The target was a FeoA family protein from Desulfurococcales: MPVPLSKLPPGTRAKVVAVLGGRGATRRAMEMGLAPGSEVEVVMVTGGPIIVRVRGSLVAVGRGLAEKVLVEPL

The starting binder was a 123-residue nanobody, numbered sequentially rather than by an antibody scheme: QVQLQESGGGLVQAGGSLRLSCAASGQTFRIFAMGWFRQAPGKEREFVALILLRYAYTYYADSVQGRFTISRDNAETTVYLQMNSLKPEDTAVYYCAATLGFSIKEEEDYDYWGQGTQVTVSS

Co-folded model of the target and the binder:
């Protein structure tokens, strides 16, 4: 069941499915490694950005973008 | 190539219901998402609802949330829009659209479009 990245609790692994947005939001997601099929792990949820692990690197994802990136929990 | 065929539009009184259908043909296995857009006279075409064909995921514009339901036929690539509690402001040409890509909400994300079907809601 796909959900926004912003809804996942810490420790959850997921696979990127789609982006609820235009080409700009999709480009930003792709630049961060949040491409369709990519695995992401939520590491920390802050009052601001969501910290995720993508391809072994930690990436800070702003809440606006995290609400648009749909993922499937693994 | 993908072709989309819409049906089900018409005239209905406020508070009434209509069900739109969109049948996809051609290379339908390539379709990632299907959706509905609408265009009222003098306005830009706007997003209404979408469904991911390989997932149990639907998404709605705020203006139709709770009144409209998008669904699909499991056996064929046909998508439906059940429109309940219709209002005069729902009057528009409704378009079915399909995308092969992973950007799924904006008009520019959709590659294939139906011809449009008129929905008119009278007071």
């Amino acid at each position: 069941m796909p959900v926004p990245l912003s809804k996942l609790p810490p420790g959850t692994r997921a696979k990127v499915v789609a982006v609820l947005g235009g080409r700009g939001a999709t480009r930003r997601a792709m630049e961060m490694g949040l491409a369709p099929g990519s695995e992401v792990e939520v590491v920390m949820v802050t009052g601001g950005p969501i910290i995720v692990r993508v391809r072994g690197s930690l990436v800070a994802v702003g809440r606006g973008l995290a609400e648009k990136v749909l993922v499937e929990p693994l | 190539q993908v072709q989309l065929q819409e049906s089900g539009g018409g005239l209905v009184q406020a508070g009434g219901s209509l069900r739109l259908s969109c049948a996809a043909s051609g290379q339908t296995f390539r379709i990632f998402a299907m959706g509905w857009f609408r265009q009222a006279p003098g306005k830009e075409r706007e997003f209404v609802a979408l469904i991911l064909l390989r997932y149990a995921y639907t998404y709605y514009a705020d203006s139709v949330q709770g009144r409209f339901t998008i669904s699909r036929d499991n056996a064929e690539t046909t998508v439906y829009l059940q429109m309940n509690s219709l209002k005069p402001e729902d009057t528009a040409v409704y378009y079915c659209a399909a995308t092969l890509g992973f950007s799924i909400k904006e008009e520019e994300d959709y590659d294939y479009w139906g011809q449009g079907t008129q929905v008119t809601v009278s007071s």

The site centered on a target strand, V16 to V19, and the loop L20 to G22 that led into a helix bearing R23, T26, A29 and M30. The binder's CDR3 lay along this stretch, with F102 and I104 making backbone hydrogen bonds to target V19. CDR1 touched the strand, while CDR2 covered target P2, V17, L20, L70 and E72. All structures and binding outcomes here were computed predictions, with nothing measured experimentally. Each candidate was built on the best design so far, called the baseline, and compared with it.

The first candidate combined S103->G and E106->K in CDR3. S103 had hydrogen-bonded to target T26, and E106 had rested against target G21 and G22. In the prediction, this variant looked like a worse binder than the baseline. G103 lost the hydrogen bond, while K106 kept the glycine contacts with the opposite charge. Either mutation could have been responsible.

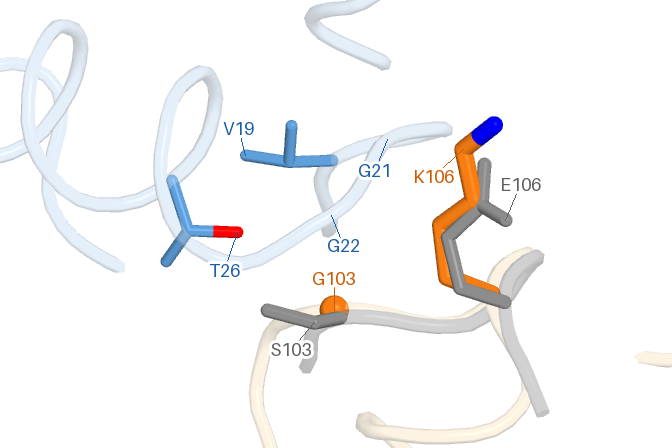
S103->G and E106->K near target V19, G21, G22 and T26, with old side chains gray, new ones orange and target residues blue. Only one of the repeated predictions is pictured each time, with dashes for its possible hydrogen bonds; the description keeps to bonds found in a majority of the models.

Y57->F removed a hydroxyl from a CDR2 ring that touched target P2, L20 and L70, and D109->R reversed a charge that only grazed target G21 to R23. With both engineered in, the binder was predicted to be a far looser partner. No reliable bound arrangement emerged. Repulsion between the new arginine and target R23 was one possible cause.

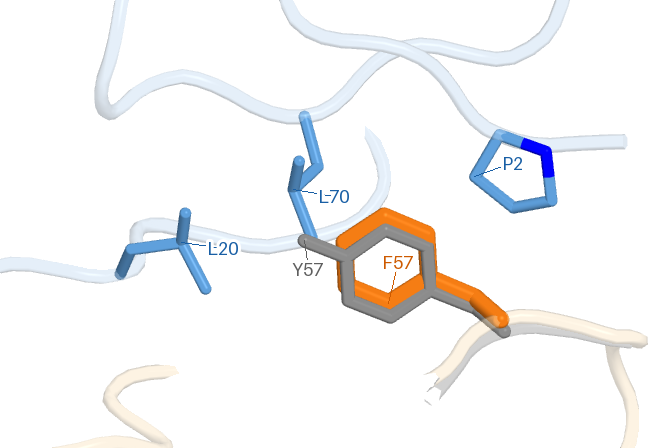
Y57->F beside target P2, L20 and L70.

The next candidate carried F102->W, K105->T and D109->T. The F102 ring had met target P36, K105 had lain against target L20, and D109 had sat at the rim. What the trio produced was weaker predicted binding. Yet W102 spread onto target A18, V19, T26, M30 and A35, T105 hydrogen-bonded to the target G21 backbone, T109 met target G22, and binder E108 formed a salt bridge with target R23. Only the contact of binder Y57 with target L20 disappeared, so the contacts did not explain the result.

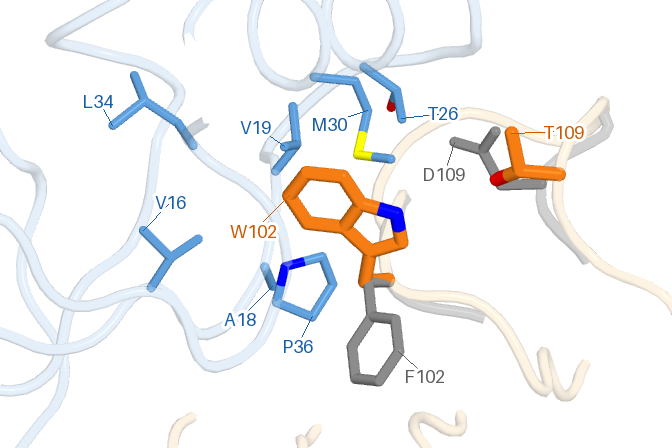
F102->W and D109->T, with target V16, A18, V19, T26, M30, L34 and P36.

K105->T and D109->T were then joined with Y57->F, at the ring covering target P2, L20 and L70. In the model, this combination strongly disfavored binding. The binder could not be placed with confidence, leaving no contacts from which to apportion blame.

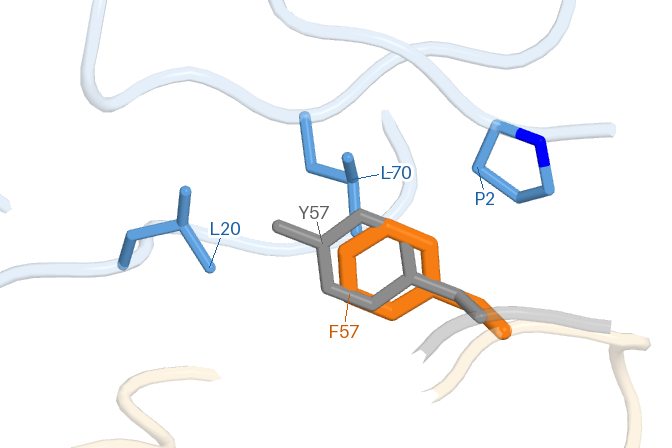
Y57->F facing target P2, L20 and L70.

Another candidate paired Y57->F with I104->M, replacing an isoleucine that had nestled against target A18 and L20. What the pair did was sharply reduce predicted binding. The modelled complex was too uncertain to read. Flexible methionine may have braced the backbone pairing with target V19 less well than a beta-branched residue, though its effect was not isolated.

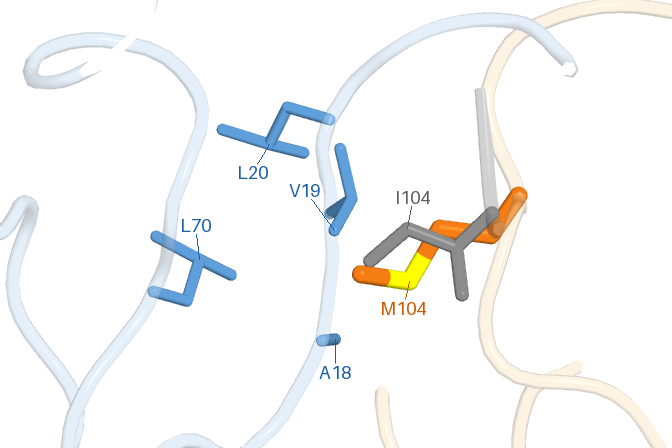
I104->M overlaid on the baseline's pose, near target A18, V19, L20 and L70.

F102->Q, I104->S and E106->G changed side chains that had touched target P36, A18 and L20, and G21 and G22, respectively. Adding them was expected to make binding much weaker. No dependable complex resulted. Two polar replacements probably suited this nonpolar surface poorly, and the glycine may have loosened the loop.

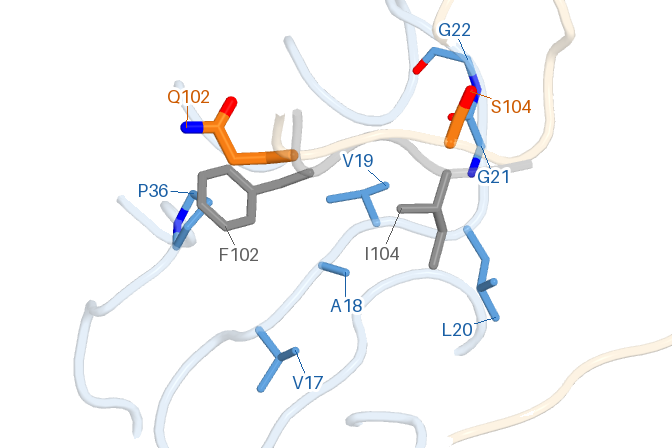
I104->S and F102->Q overlaid on the baseline's pose, with target V17 to G22 and P36.

F102->W and I104->V enlarged the ring beside target P36 and shortened the side chain on target A18 and L20. This variant looked like a better binder in the prediction, and it became the baseline. Both backbone bonds to target V19 survived, and W102 now touched target V16, A18, V19, T26, M30, A35 and P36. Binder E108 gained a salt bridge to target R23, although V104 gave up its packing and binder Y57 left target L20. The larger indole plausibly filled the space between strand and helix better, but its earlier appearance in a losing candidate suggested that the accompanying residues mattered.

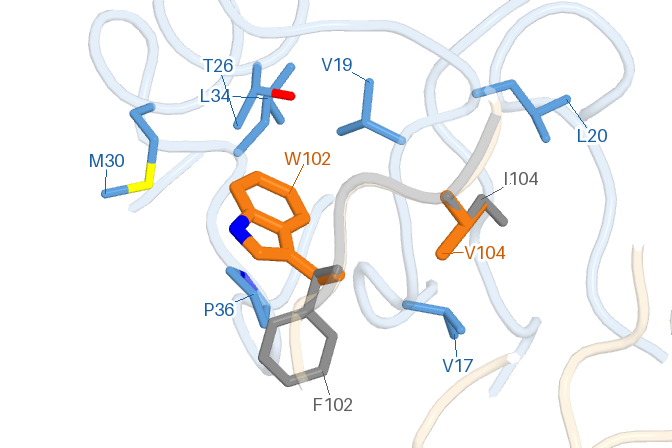
F102->W and I104->V among target V17, V19, L20, T26, M30, L34 and P36.

L50->I altered a CDR2 residue that only brushed target L20, and S103->I replaced the hydrogen-bond partner of target T26. With these mutations, the target was predicted to find the binder a much looser partner. There was no trustworthy placement. Isoleucine may have been too bulky between the two residues bonded to target V19, though the change at binder position 50 could also have contributed.

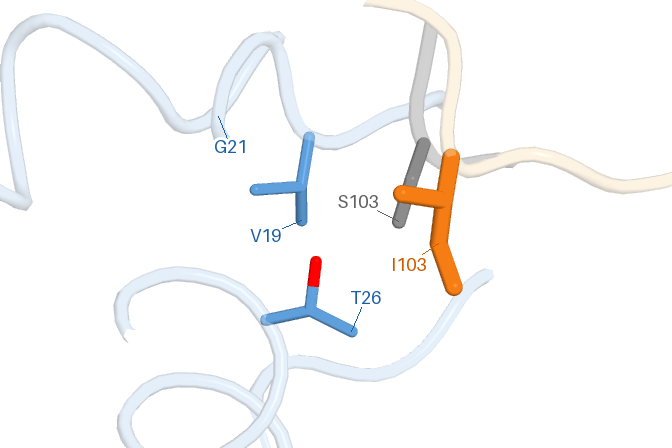
S103->I near target V19, G21 and T26.

Y57->F, at a ring now touching target P2 and L70, was next combined with S103->G, at the serine bonded to target T26. The result was tighter computed binding, and both mutations were carried forward. F57 kept the same neighbors, G103 made only glancing contact, and binder E108 lost its salt bridge. These contacts offered no explanation for the gain. Both mutations had appeared in losing candidates, so their value probably depended on the surrounding sequence.

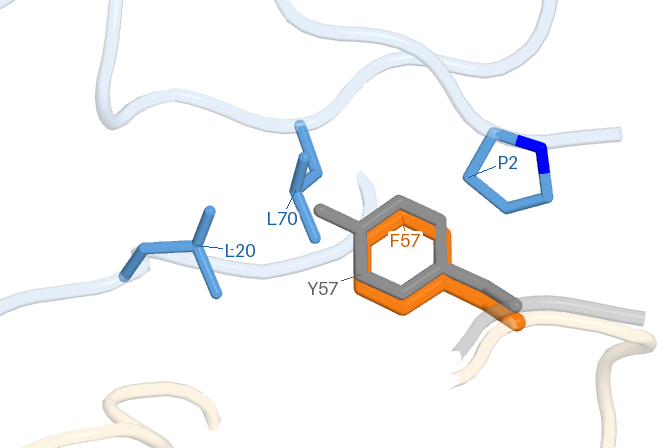
Y57->F with target P2, L20 and L70.

F57->Y, W102->F and V104->I restored three starting residues. F57 had covered target P2 and L70, W102 had spanned the target's strand and helix, and V104 had touched target A18 in this baseline. Together, the reversions heavily disfavored modelled binding. Y57 kept its contacts, I104 added target L20, and F102 retained most of the tryptophan's neighbors, losing target L34 and gaining V17. The smaller ring may have filled that space less completely, but no single reversion could be blamed.

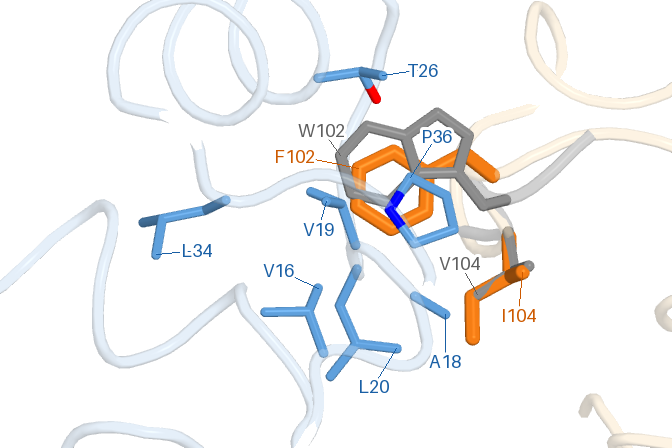
W102->F and V104->I among target V16, A18, V19, L20, T26, L34 and P36.

F32->Y changed the CDR1 ring lying on target V17 and A18. It came with F57->Y, over target P2 and L70, and G103->S, at a glycine that scarcely reached the target. What these three added hydroxyls did was reduce predicted binding. Y32 traded its packing for a hydrogen bond to the target V17 backbone, Y57 kept its contacts, and S103 regained its bond to target T26. The new bonds perhaps failed to repay the cost of stripping water from polar groups.

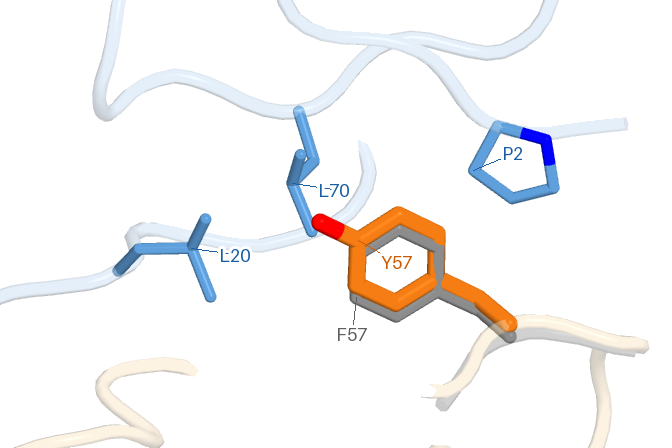
F57->Y beside target P2, L20 and L70.

F57->Y, at the same target P2 and L70 patch, was also tried with K105->L, whose lysine had leaned on target L20. Adding the pair was expected to make binding far weaker. The binder found no well-defined position. Leucine might have seemed a natural neighbor for target L20, but greater hydrophobicity was evidently not enough in this combination.

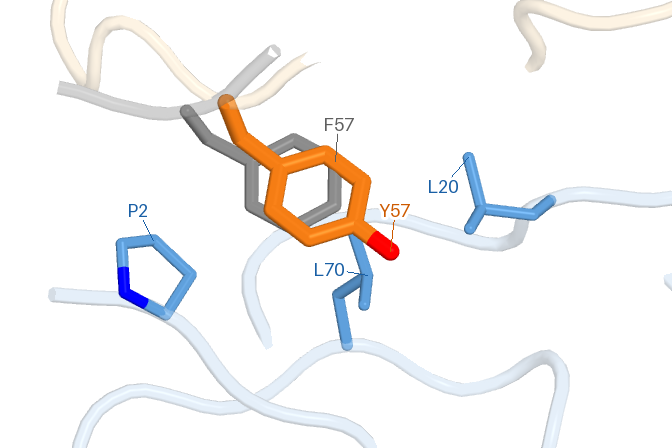
F57->Y facing target P2, L20 and L70.

V104->L was tested alone, at a valine that touched target A18 and paired with the target V19 backbone. The variant looked like a far worse binder in the model. L104 kept both interactions and added target L20, while binder W102 lost target V16. Because leucine branches farther from the backbone than valine or isoleucine, the likely lesson was that this position preferred beta branching, which favors an extended chain.

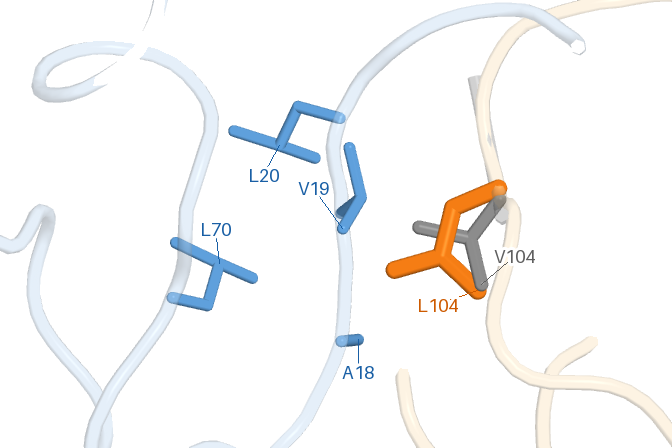
V104->L near target A18, V19, L20 and L70.

F32->L and Y59->F altered rings that had rested on target V17 and A18 and on target L20, respectively. So mutated, the binder was predicted to be a much looser partner. L32 only skimmed the strand, F59 had no consistent contact, and binder W102 lost target V16 and A18. The original flanking residues may therefore have helped to seat CDR3.

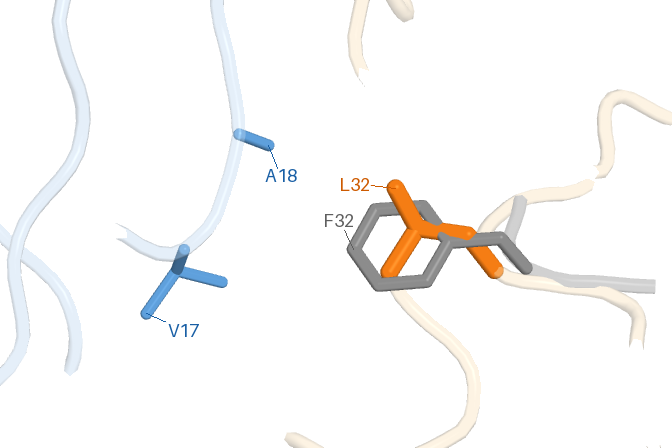
F32->L beside target V17 and A18.

L52->P and D109->L changed two peripheral residues, the first lightly touching target V17, A18 and L70, the second target G21 to R23. What they produced was much weaker predicted binding. No credible complex was obtained. Proline could have distorted CDR2, or leucine could have been ill suited to the polar rim by target R23.

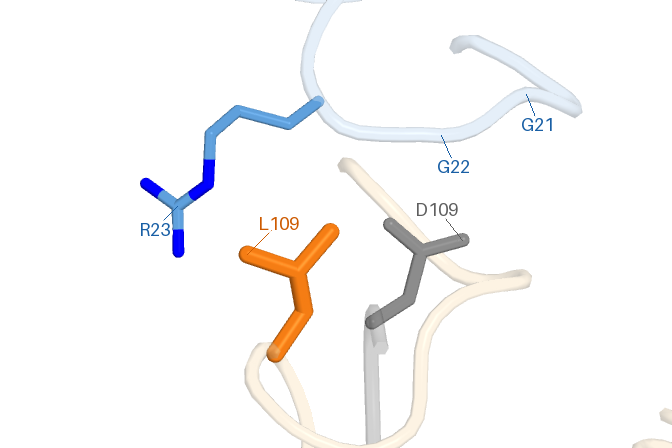
D109->L near target G21, G22 and R23.

D109->T was then made alone, at the aspartate that hardly reached target G21 to R23. This mutation favored modelled binding and entered the baseline. T109 settled against target G22, and binder A56 gained a contact with target M1. A small, neutral but still polar side chain seemed to fit the exposed glycine loop, a benefit that had not been apparent when it came with other mutations.

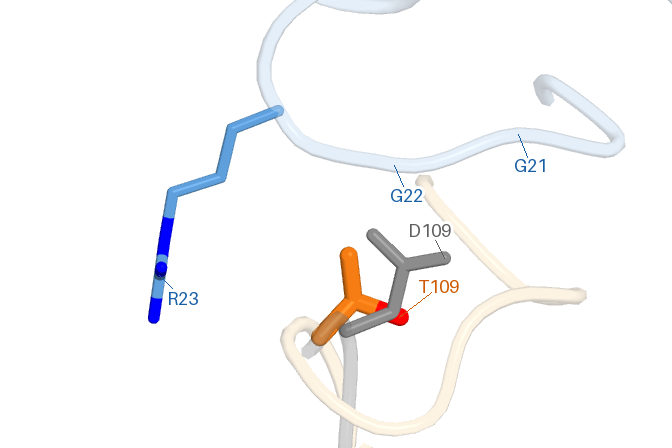
D109->T near target G21, G22 and R23.

V104->I, K105->T and E108->D came together. In this baseline, V104 had touched target A18 and L20, K105 had touched target L20, and E108 had engaged target G22 and R23, again with a salt bridge. What the set did was boost predicted binding, and it was kept. I104 and T105 both formed hydrogen bonds to the target G21 backbone, while D108 retained the hydrogen bonds to target R23 without the salt bridge. Binder W102 reached target A29 and T109 reached target R23, although A56 left target M1. The longer run of backbone pairing was a plausible reason, with credit belonging to the set.

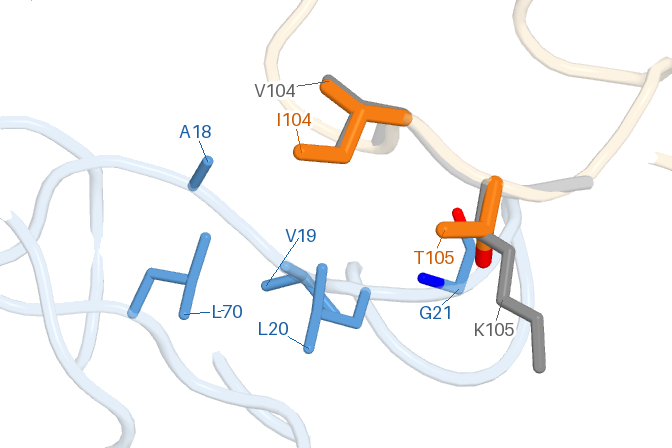
V104->I and K105->T along target A18, V19, L20, G21 and L70.

T105->D, E106->K and D108->E changed the threonine bonded to target G21, the glutamate on target G21 and G22, and the aspartate bonded to target R23. Adding them was expected to make binding far weaker. The bound geometry became uncertain. Rearranging charges along this short segment may have disrupted its pairing with the target loop.

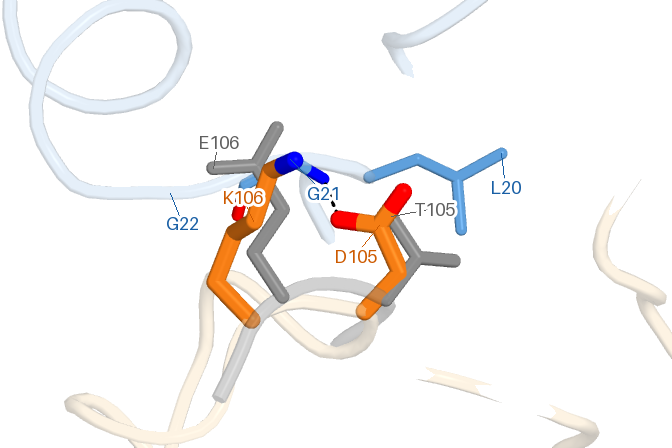
T105->D and E106->K beside target L20, G21 and G22.

The best design overall was the one produced by V104->I, K105->T and E108->D. Relative to the start, it carried Y57->F, F102->W, S103->G, K105->T, E108->D and D109->T, with isoleucine restored at 104. Its interface was confidently modelled, and its predicted binding was far better than that of the starting nanobody.

Its sequence was: QVQLQESGGGLVQAGGSLRLSCAASGQTFRIFAMGWFRQAPGKEREFVALILLRYAFTYYADSVQGRFTISRDNAETTVYLQMNSLKPEDTAVYYCAATLGWGITEEDTYDYWGQGTQVTVSS

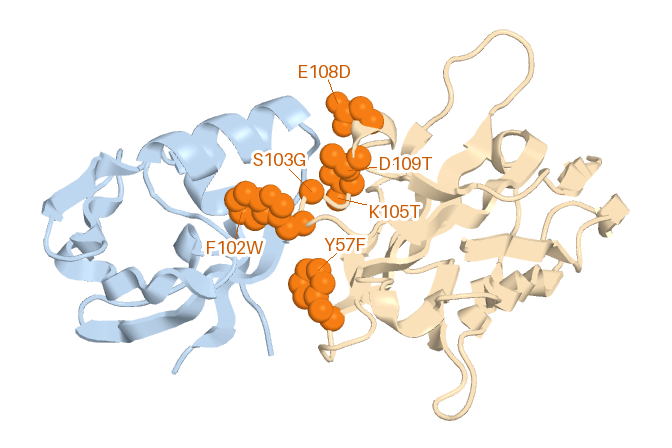
The final complex, with the target pale blue, the binder pale orange and side chains that differ from the start as orange spheres.

The predictions favored a CDR3 that followed the target backbone from V19 to R23. On the binder, they preferred tryptophan at 102 between the target's strand and helix, and beta-branched isoleucine or valine at 104. Glycine at 103, threonine at 105 and aspartate at 108 worked in particular combinations, while threonine at 109 helped as a single mutation. Around this core, the favored binder kept the aromatic residues F32, Y55, F57 and Y59 over the nonpolar target surface of P2, V17, A18, L20 and L70.

The clearest thing to avoid was leucine at binder position 104. The predictions also went against candidates with polar residues at 102 and 104, a bulky residue at 103, lysine at 106, arginine or leucine at 109, proline at 52, or a replacement for F32, although each came with other mutations. Extra contacts or a salt bridge to target R23 did not reliably improve predicted binding, which appeared to depend more on side-chain shape and backbone fit.